The starting design is a nanobody that lies across a helical face of Cullin-5, touching it with all three complementarity-determining regions (CDRs) and part of the framework.

Target sequence: MECYENDFEDFLLKNTADYYSIKAQTWILEDSCPDYLLKAEECLKREKDRVAHYLHSSSEPKLSEKVQHELLTQYASQLLEKEHSGCHALLRDDKVEDLSRMYRIFSRITRGLEPVSQIFKQHVTNEGTALVKQAEDAASNKKP

Starting design: EVQLVESGGGLVQAGGSLRLSCVASGITDDTYLYAWYRQPPGNERDWVATIGNYGTYYADSVKGRFTVSRDNAKNTLYLQMNSLEPEDTATYYCWDYFDNIWGQGTLVTVSS

In silico complex, binder last:
Amino acid sequence: MECYENDFEDFLLKNTADYYSIKAQTWILEDSCPDYLLKAEECLKREKDRVAHYLHSSSEPKLSEKVQHELLTQYASQLLEKEHSGCHALLRDDKVEDLSRMYRIFSRITRGLEPVSQIFKQHVTNEGTALVKQAEDAASNKKP
Amino acid sequence: EVQLVESGGGLVQAGGSLRLSCVASGITDDTYLYAWYRQPPGNERDWVATIGNYGTYYADSVKGRFTVSRDNAKNTLYLQMNSLEPEDTATYYCWDYFDNIWGQGTLVTVSS
């Protein structure tokens, strides 16, 4: 269907971008990082389901990338850096399930894991440094 | 969440016209994308027309004969079908794209 491949697909991509752009603007202000990521993951799943059942399969990569761009790529730094729910907070509070979801979602973004890995590496380094410091202090204090 | 109910189907002679309605209820967004699909007897659902905030698109088989529109105040989607042909016989469904919600369908039969 020539109209579907050229004109209709472009129409879907534009409407998809506009729809999720507006959703993201609201969600980024109202939701914690984990809640935002749950919503984004559901949107990506829903998009795949729509294509699998009702659209031409060739549209799936383009539509999925558009959803990912508007919800995730555009807001990656803001999500990771949210003061009370961002990556640092999740690591501090040992939120394993939320961290796992963050890794899974950001792994799909071009270079999306770079900032996540940097924060994780810094966290592990800080934990190790604190442990060494604690051992040094204990050895010092136990001098007879 | 959205619920969709179609109406306006029926029997019409070739060359005639019908207007289908699709009433959306429940929680709706200001940004929308709705579509009409049709399922001819014994066949798969085929796309007919789409309407969103930025315009409308039509399948080649219905261009110039069908017009999709929306009344925002009533949350109602319309499909105006003119110059109907027997090949237009189908159950017509409306679809809320982003919520992935379908109506129950309304049957249109075009007799020669």

All structures and binding effects here are computed, so they are plausible estimates and not measurements. Numbering is sequential along each chain.

In CDR3, binder Tyr97 and Phe98 lie among target Leu12, Thr16, Tyr19 and Arg50. CDR2 covers target Phe8, Phe11 and Asp18, CDR1 reaches target Lys23, and the framework meets target Tyr54. Each design modifies the best so far, called the template.

## Design 1

In p.Thr56Ile/p.Tyr97Ile/p.Phe98Tyr, the original threonine grazes target Phe11, the tyrosine hydrogen-bonds to target Glu47, and the phenylalanine rests against target Thr16, Tyr19 and Tyr20. The design scores far below the template. No reliable pose emerges, plausibly because both CDR3 rings are disturbed.

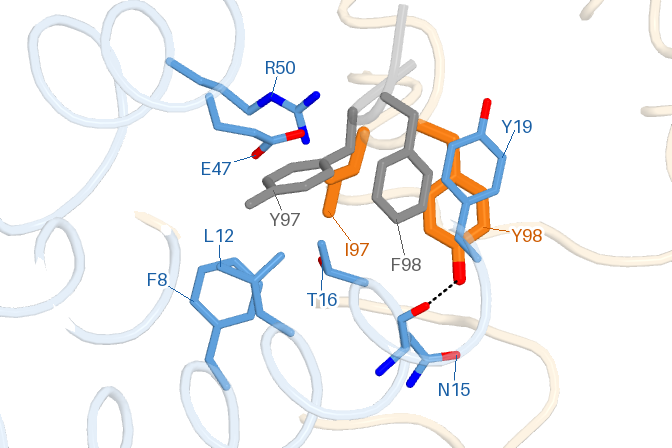
Substitutions p.Tyr97Ile/p.Phe98Tyr, with old side chains gray, new ones orange, and target residues including Thr16, Tyr19 and Glu47 blue. Dashes in these pictures mark polar contacts in a single prediction; the description keeps to bonds found in a majority of the models.

## Design 2

Substitutions p.Asp29Gly/p.Ile51Glu/p.Tyr57Leu/p.Phe98Asp replace a salt bridge to target Lys23, two neighbours of target Phe11, and the ring against target Tyr19. They are expected to hurt greatly. Docking is uncertain; placing a carboxylate where Phe98 sat may be costly.

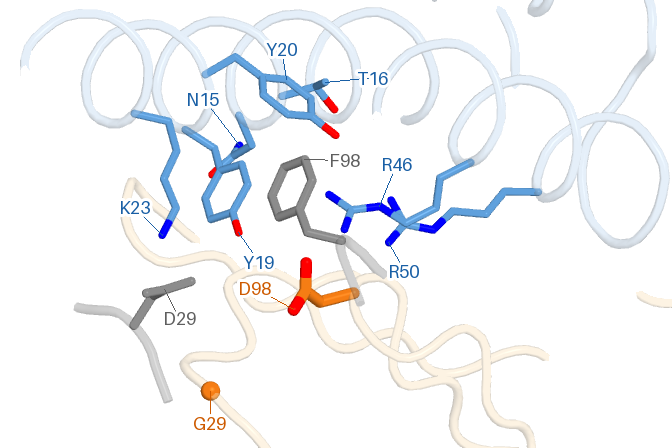
Substitutions p.Asp29Gly/p.Phe98Asp with target Tyr19, Tyr20 and Lys23.

## Design 3

With p.Leu33Pro/p.Tyr54Thr/p.Tyr57Met/p.Tyr97Arg, the binder changes residues touching target Asn15, Asp18, Phe8 and Glu47, respectively. It scores far below the template and has no dependable placement. Proline may distort CDR1, and arginine may be repelled by target Arg50.

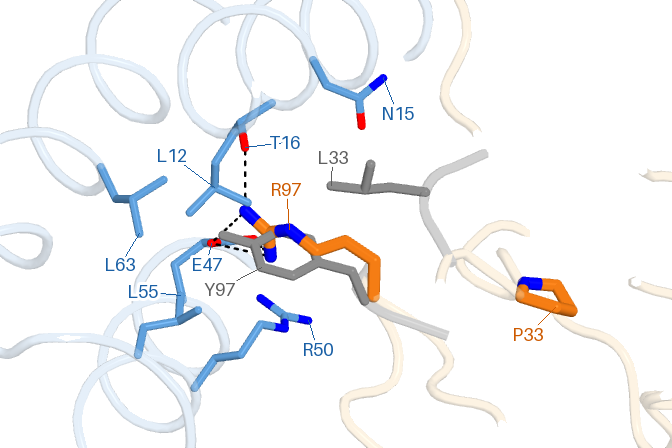
Substitutions p.Leu33Pro/p.Tyr97Arg with target Asn15, Glu47 and Arg50.

## Design 4

Next, p.Ile51Met/p.Gly52Leu/p.Tyr97Phe alters two residues that skim target Phe11 and the tyrosine bonded to target Glu47. The result scores far lower, with its pose unresolved. Either the missing hydroxyl or added bulk in CDR2 could contribute.

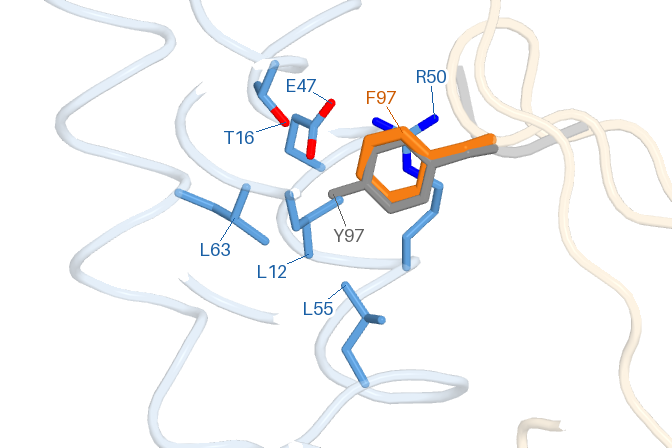
Substitution p.Tyr97Phe with target Leu12, Glu47 and Arg50.

## Design 5

In p.Thr31Ile/p.Tyr54Arg/p.Trp95Pro/p.Phe98Tyr, the outgoing Thr31 and Phe98 touch target Tyr19, binder Tyr54 bonds to target Asp18, and Trp95 lies against target Arg50 and Tyr54. The combination is expected to hurt. Binder Tyr98 hydrogen-bonds to target Thr16, but the pose shifts, Ile31 and Pro95 disengage, and the bridge to target Lys23 breaks. The new arginine approaches target Lys14, probably adding repulsion to the lost packing.

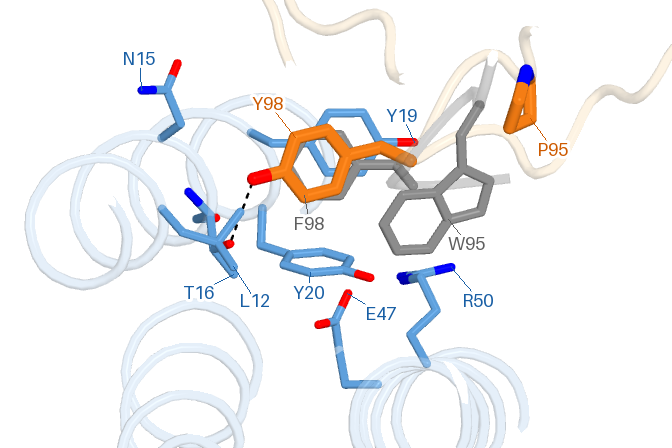
Substitutions p.Trp95Pro/p.Phe98Tyr with target Thr16, Tyr19 and Arg50.

## Design 6

Substitutions p.Tyr32Lys/p.Asn53Ser/p.Tyr54Trp/p.Phe98Leu affect two marginal neighbours of target Asn15 and the rings against target Asp18 and Tyr19. This design scores far below the template. It docks unreliably, perhaps because tryptophan lacks tyrosine's hydroxyl and leucine lacks phenylalanine's flat face.

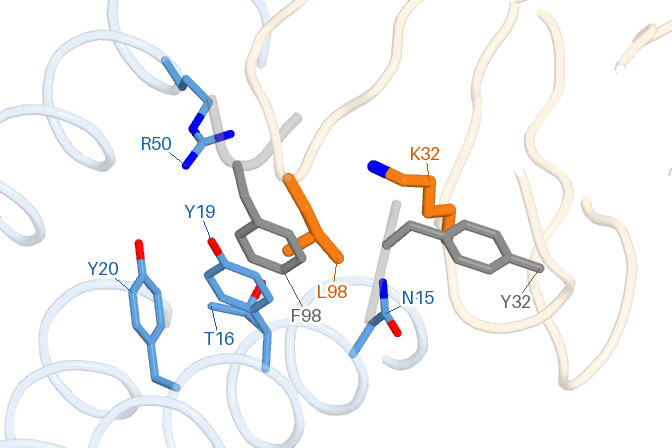
Substitutions p.Tyr32Lys/p.Phe98Leu with target Asn15, Thr16 and Tyr19.

## Design 7

Before p.Thr31Val/p.Gly52Ser/p.Tyr57His/p.Asn100Asp, the threonine touches target Tyr19 and the tyrosine covers target Asp7, Phe8 and Phe11. The glycine and asparagine only brush the target, near its Asn15 and Arg50, respectively. The design scores above the template and replaces it.

Binder Val31 meets target Asp18 as well as Tyr19, His57 lets go of target Phe8, and Asp100 settles against target Arg50. Binder Ser52, Asn53 and the Tyr32 backbone now hydrogen-bond to target Asn15. Satisfying that amide and bringing an acid near arginine may outweigh some lost packing, although no substitution is isolated.

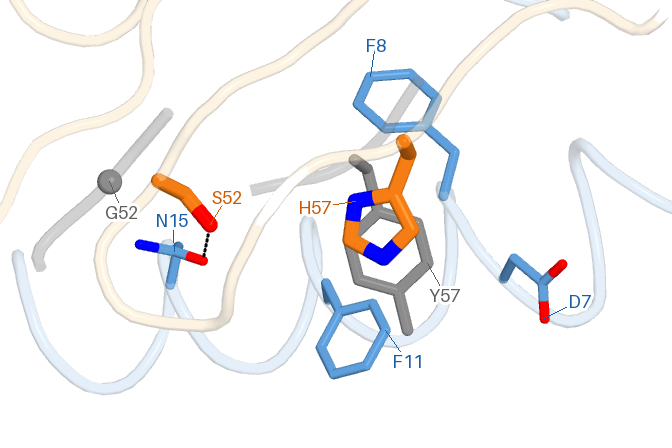
Substitutions p.Gly52Ser/p.Tyr57His with target Asp7, Phe8, Phe11 and Asn15.

## Design 8

The pair p.Tyr54Pro/p.Tyr97Phe replaces the tyrosines bonded to target Asp18 and Glu47. It is expected to hurt severely and gives no trustworthy pose. As in Design 4, the Tyr97 hydroxyl may matter, but proline could also reshape CDR2.

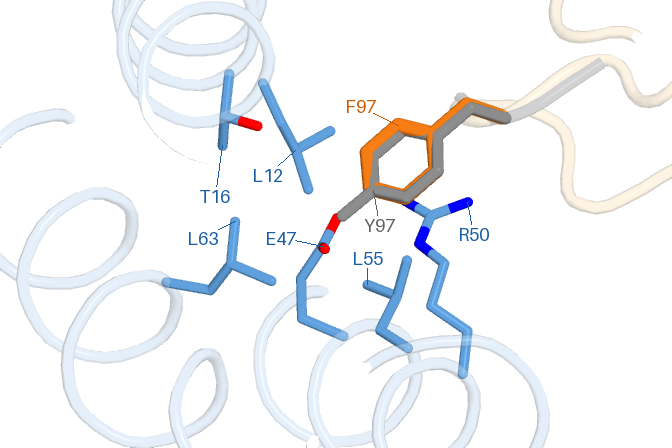
Substitution p.Tyr97Phe with target Glu47, Arg50 and Leu55.

## Design 9

In p.Val31Thr/p.Ser52Tyr/p.Tyr54Ile, the valine touches target Asp18 and Tyr19, the serine bonds to target Asn15, and the original tyrosine reaches from target Phe11 to Asp18. This variant scores below the template. Binder Tyr52 leans on target Phe11 and Asn15, but Ile54 makes no lasting contact. Lost hydrogen bonds to target Asn15 and Asp18 are a likely cost.

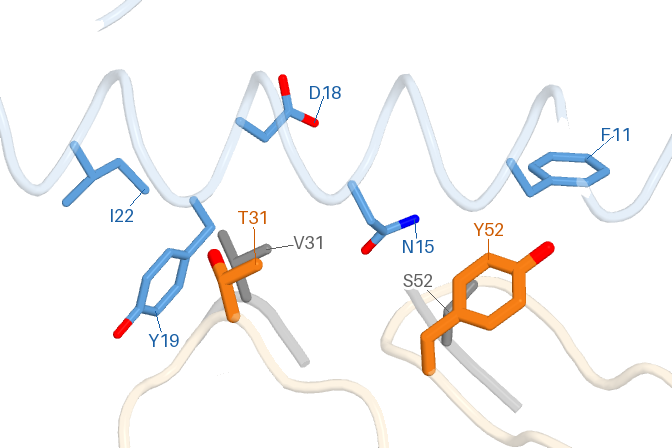
Substitutions p.Val31Thr/p.Ser52Tyr with target Phe11, Asn15 and Tyr19.

## Design 10

Substitutions p.Tyr97Gly/p.Phe98Tyr change one ring against target Leu12, Arg50 and Leu55 and another against target Asn15, Thr16 and Tyr19. They are expected to hurt. The binder shifts, with Gly97 keeping only the backbone bond to target Arg50. Its Tyr98 hydrogen-bonds to target Asn15 and Thr16, apparently without compensating for the missing side chain.

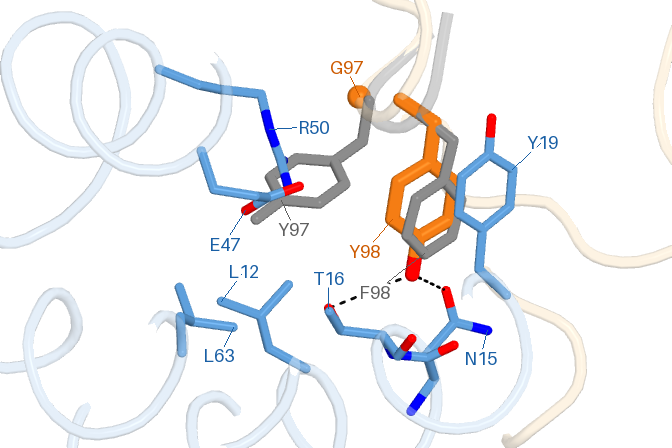
Substitutions p.Tyr97Gly/p.Phe98Tyr with target Asn15, Thr16 and Arg50.

## Design 11

With p.Ser52Asp/p.Thr56Ala, the binder exchanges the serine bonded to target Asn15 and a threonine without persistent contacts. The design scores higher and becomes the template. Binder Asp52 both bonds to and presses against target Asn15, Ala56 stays clear, and Tyr97 adds packing against target Glu47. However, other bonds to target Asn15 disappear and binder Asp60 nears the like-charged target Asp7, so the contacts do not clearly explain the gain.

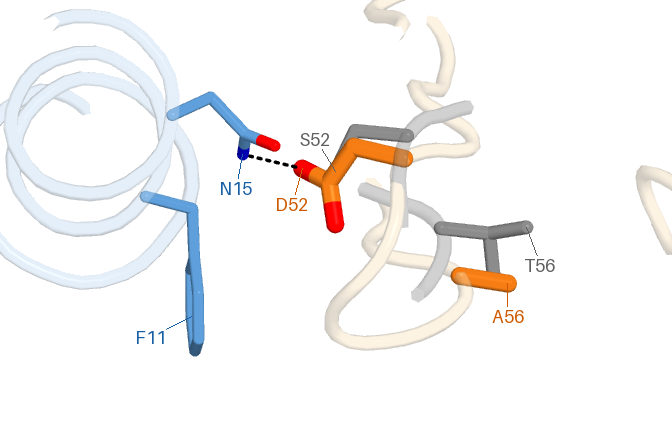
Substitutions p.Ser52Asp/p.Thr56Ala with target Phe11 and Asn15.

## Design 12

The pair p.Tyr97Lys/p.Phe98Thr replaces the rings facing target Glu47 and Tyr19. It scores far below the template, without a credible pose. Lysine could pair with the glutamate, but probably suffers from nearby target Arg50, and neither replacement offers aromatic surface.

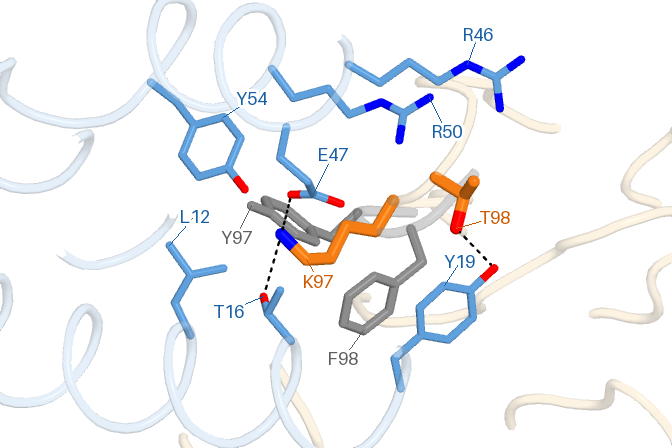
Substitutions p.Tyr97Lys/p.Phe98Thr with target Tyr19, Glu47 and Arg50.

## Design 13

Substitutions p.Tyr32Thr/p.Tyr97Val/p.Phe98Asn alter the same rings and a tyrosine grazing target Asn15. They are expected to hurt greatly. Placement is again uncertain, and the shorter CDR3 side chains may leave their site underfilled.

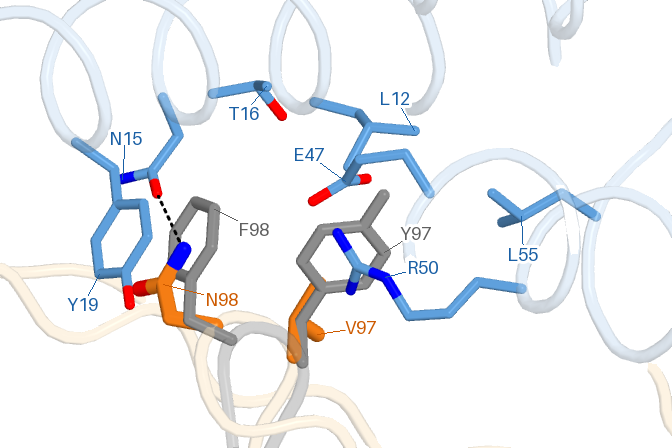
Substitutions p.Tyr97Val/p.Phe98Asn with target Leu12, Tyr19 and Glu47.

## Design 14

In p.Tyr54Asp/p.Phe98Asp, acids replace the tyrosine bonded to target Asp18 and the phenylalanine against target Tyr19. The design scores far lower. No convincing complex forms, possibly reflecting repulsion from target Asp18 and, as in Design 2, charge at a packing position.

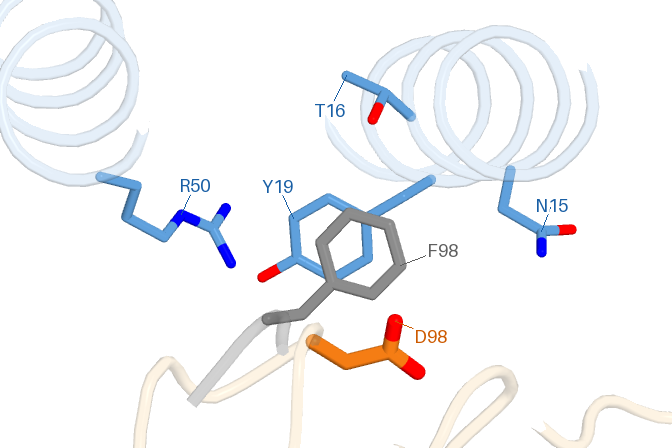
Substitution p.Phe98Asp with target Asn15, Thr16 and Tyr19.

## Design 15

Substitutions p.Tyr34Leu/p.Thr50Phe change a tyrosine with no stable contact and a threonine that scarcely reaches target Phe8. They are expected to help, and both enter the template. Binder Phe50 now lies against target Phe8 and Phe11, plausibly covering a hydrophobic patch too broad for threonine. Elsewhere, binder Asp100 forms a salt bridge with target Arg46, which also bonds to the binder's Phe98 backbone. The new leucine remains off the interface but could act indirectly.

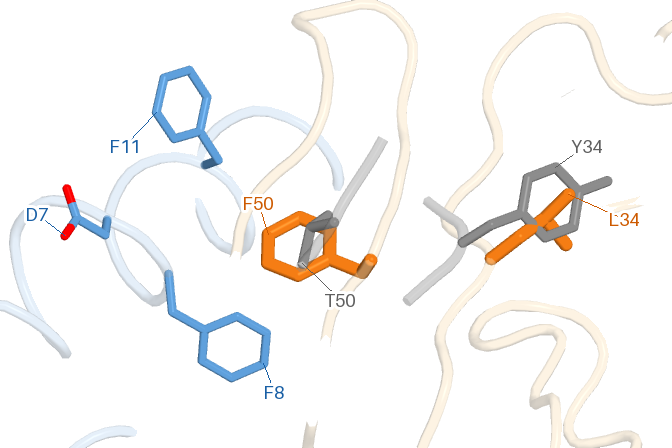
Substitutions p.Tyr34Leu/p.Thr50Phe with target Asp7, Phe8 and Phe11.

## Design 16

In p.Tyr32Ile/p.Asp52Ser/p.His57Val, the tyrosine skims target Asn15, the aspartate bonds to it, and the histidine touches target Phe11. This design scores above the template and succeeds it. Binder Ser52 keeps the hydrogen bond, while Ile32 has no lasting contact. Binder Val57 meets target Phe8 and Phe11, Phe50 extends to target Leu12, and Asp60 no longer sits near target Asp7. Fuller hydrophobic coverage may explain the gain, which belongs to the set as a whole.

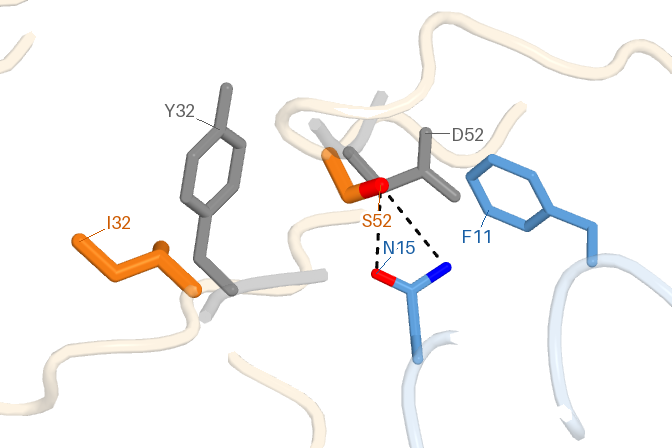
Substitutions p.Tyr32Ile/p.Asp52Ser with target Phe11 and Asn15.

## Design 17

The pair p.Asp29Ser/p.Tyr58Phe replaces the aspartate bridging to target Lys23 and a tyrosine outside the interface. It scores about level with the template, which is retained. Binder Ser29 merely brushes target Tyr19, suggesting that the lost salt bridge contributes little.

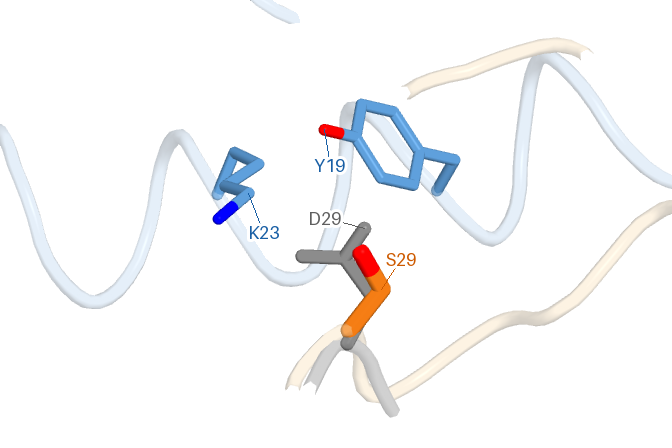
Substitution p.Asp29Ser with target Tyr19 and Lys23.

## What the predictions favor

Design 16 is the best overall, scoring far above the start with a confidently predicted interface. It carries p.Thr31Val/p.Tyr32Ile/p.Tyr34Leu/p.Thr50Phe/p.Gly52Ser/p.Thr56Ala/p.Tyr57Val/p.Asn100Asp.

Final design: EVQLVESGGGLVQAGGSLRLSCVASGITDDVILLAWYRQPPGNERDWVAFISNYGAVYADSVKGRFTVSRDNAKNTLYLQMNSLEPEDTATYYCWDYFDDIWGQGTLVTVSS

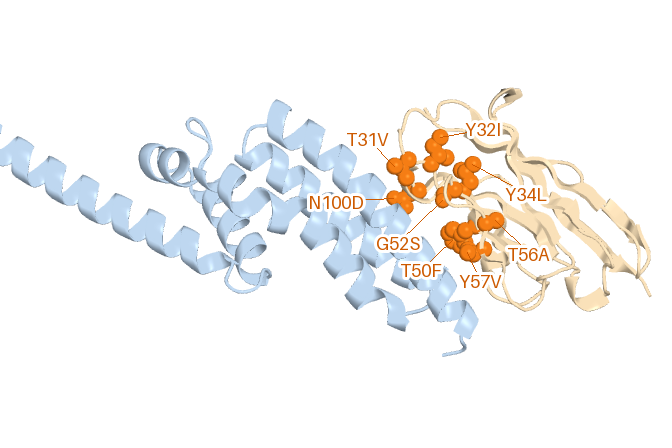
The final complex, with the target pale blue, the binder pale orange, and side chains differing from the start as orange spheres.

The predictions favor keeping binder Tyr97 bonded to target Glu47, Phe98 against target Thr16 and Tyr19, and binder Tyr54 bonded to target Asp18. Every design altering any of these scores lower, although always with several substitutions at once. Binder Tyr37, Trp95 and Trp102 supply further aromatic contact around target Tyr54.

Around this core, the favored binder covers target Phe8 and Phe11 with hydrophobic side chains at positions 33, 47, 50 and 57, and meets target Tyr19 with valine at 31. It offers target Asn15 a small hydrogen-bonding residue at 52, and target Arg46 and Arg50 an acid at 100. The predictions disfavor small or charged replacements at binder positions 54, 97 and 98, and give no support to other aromatics there or to prolines in the contacting loops.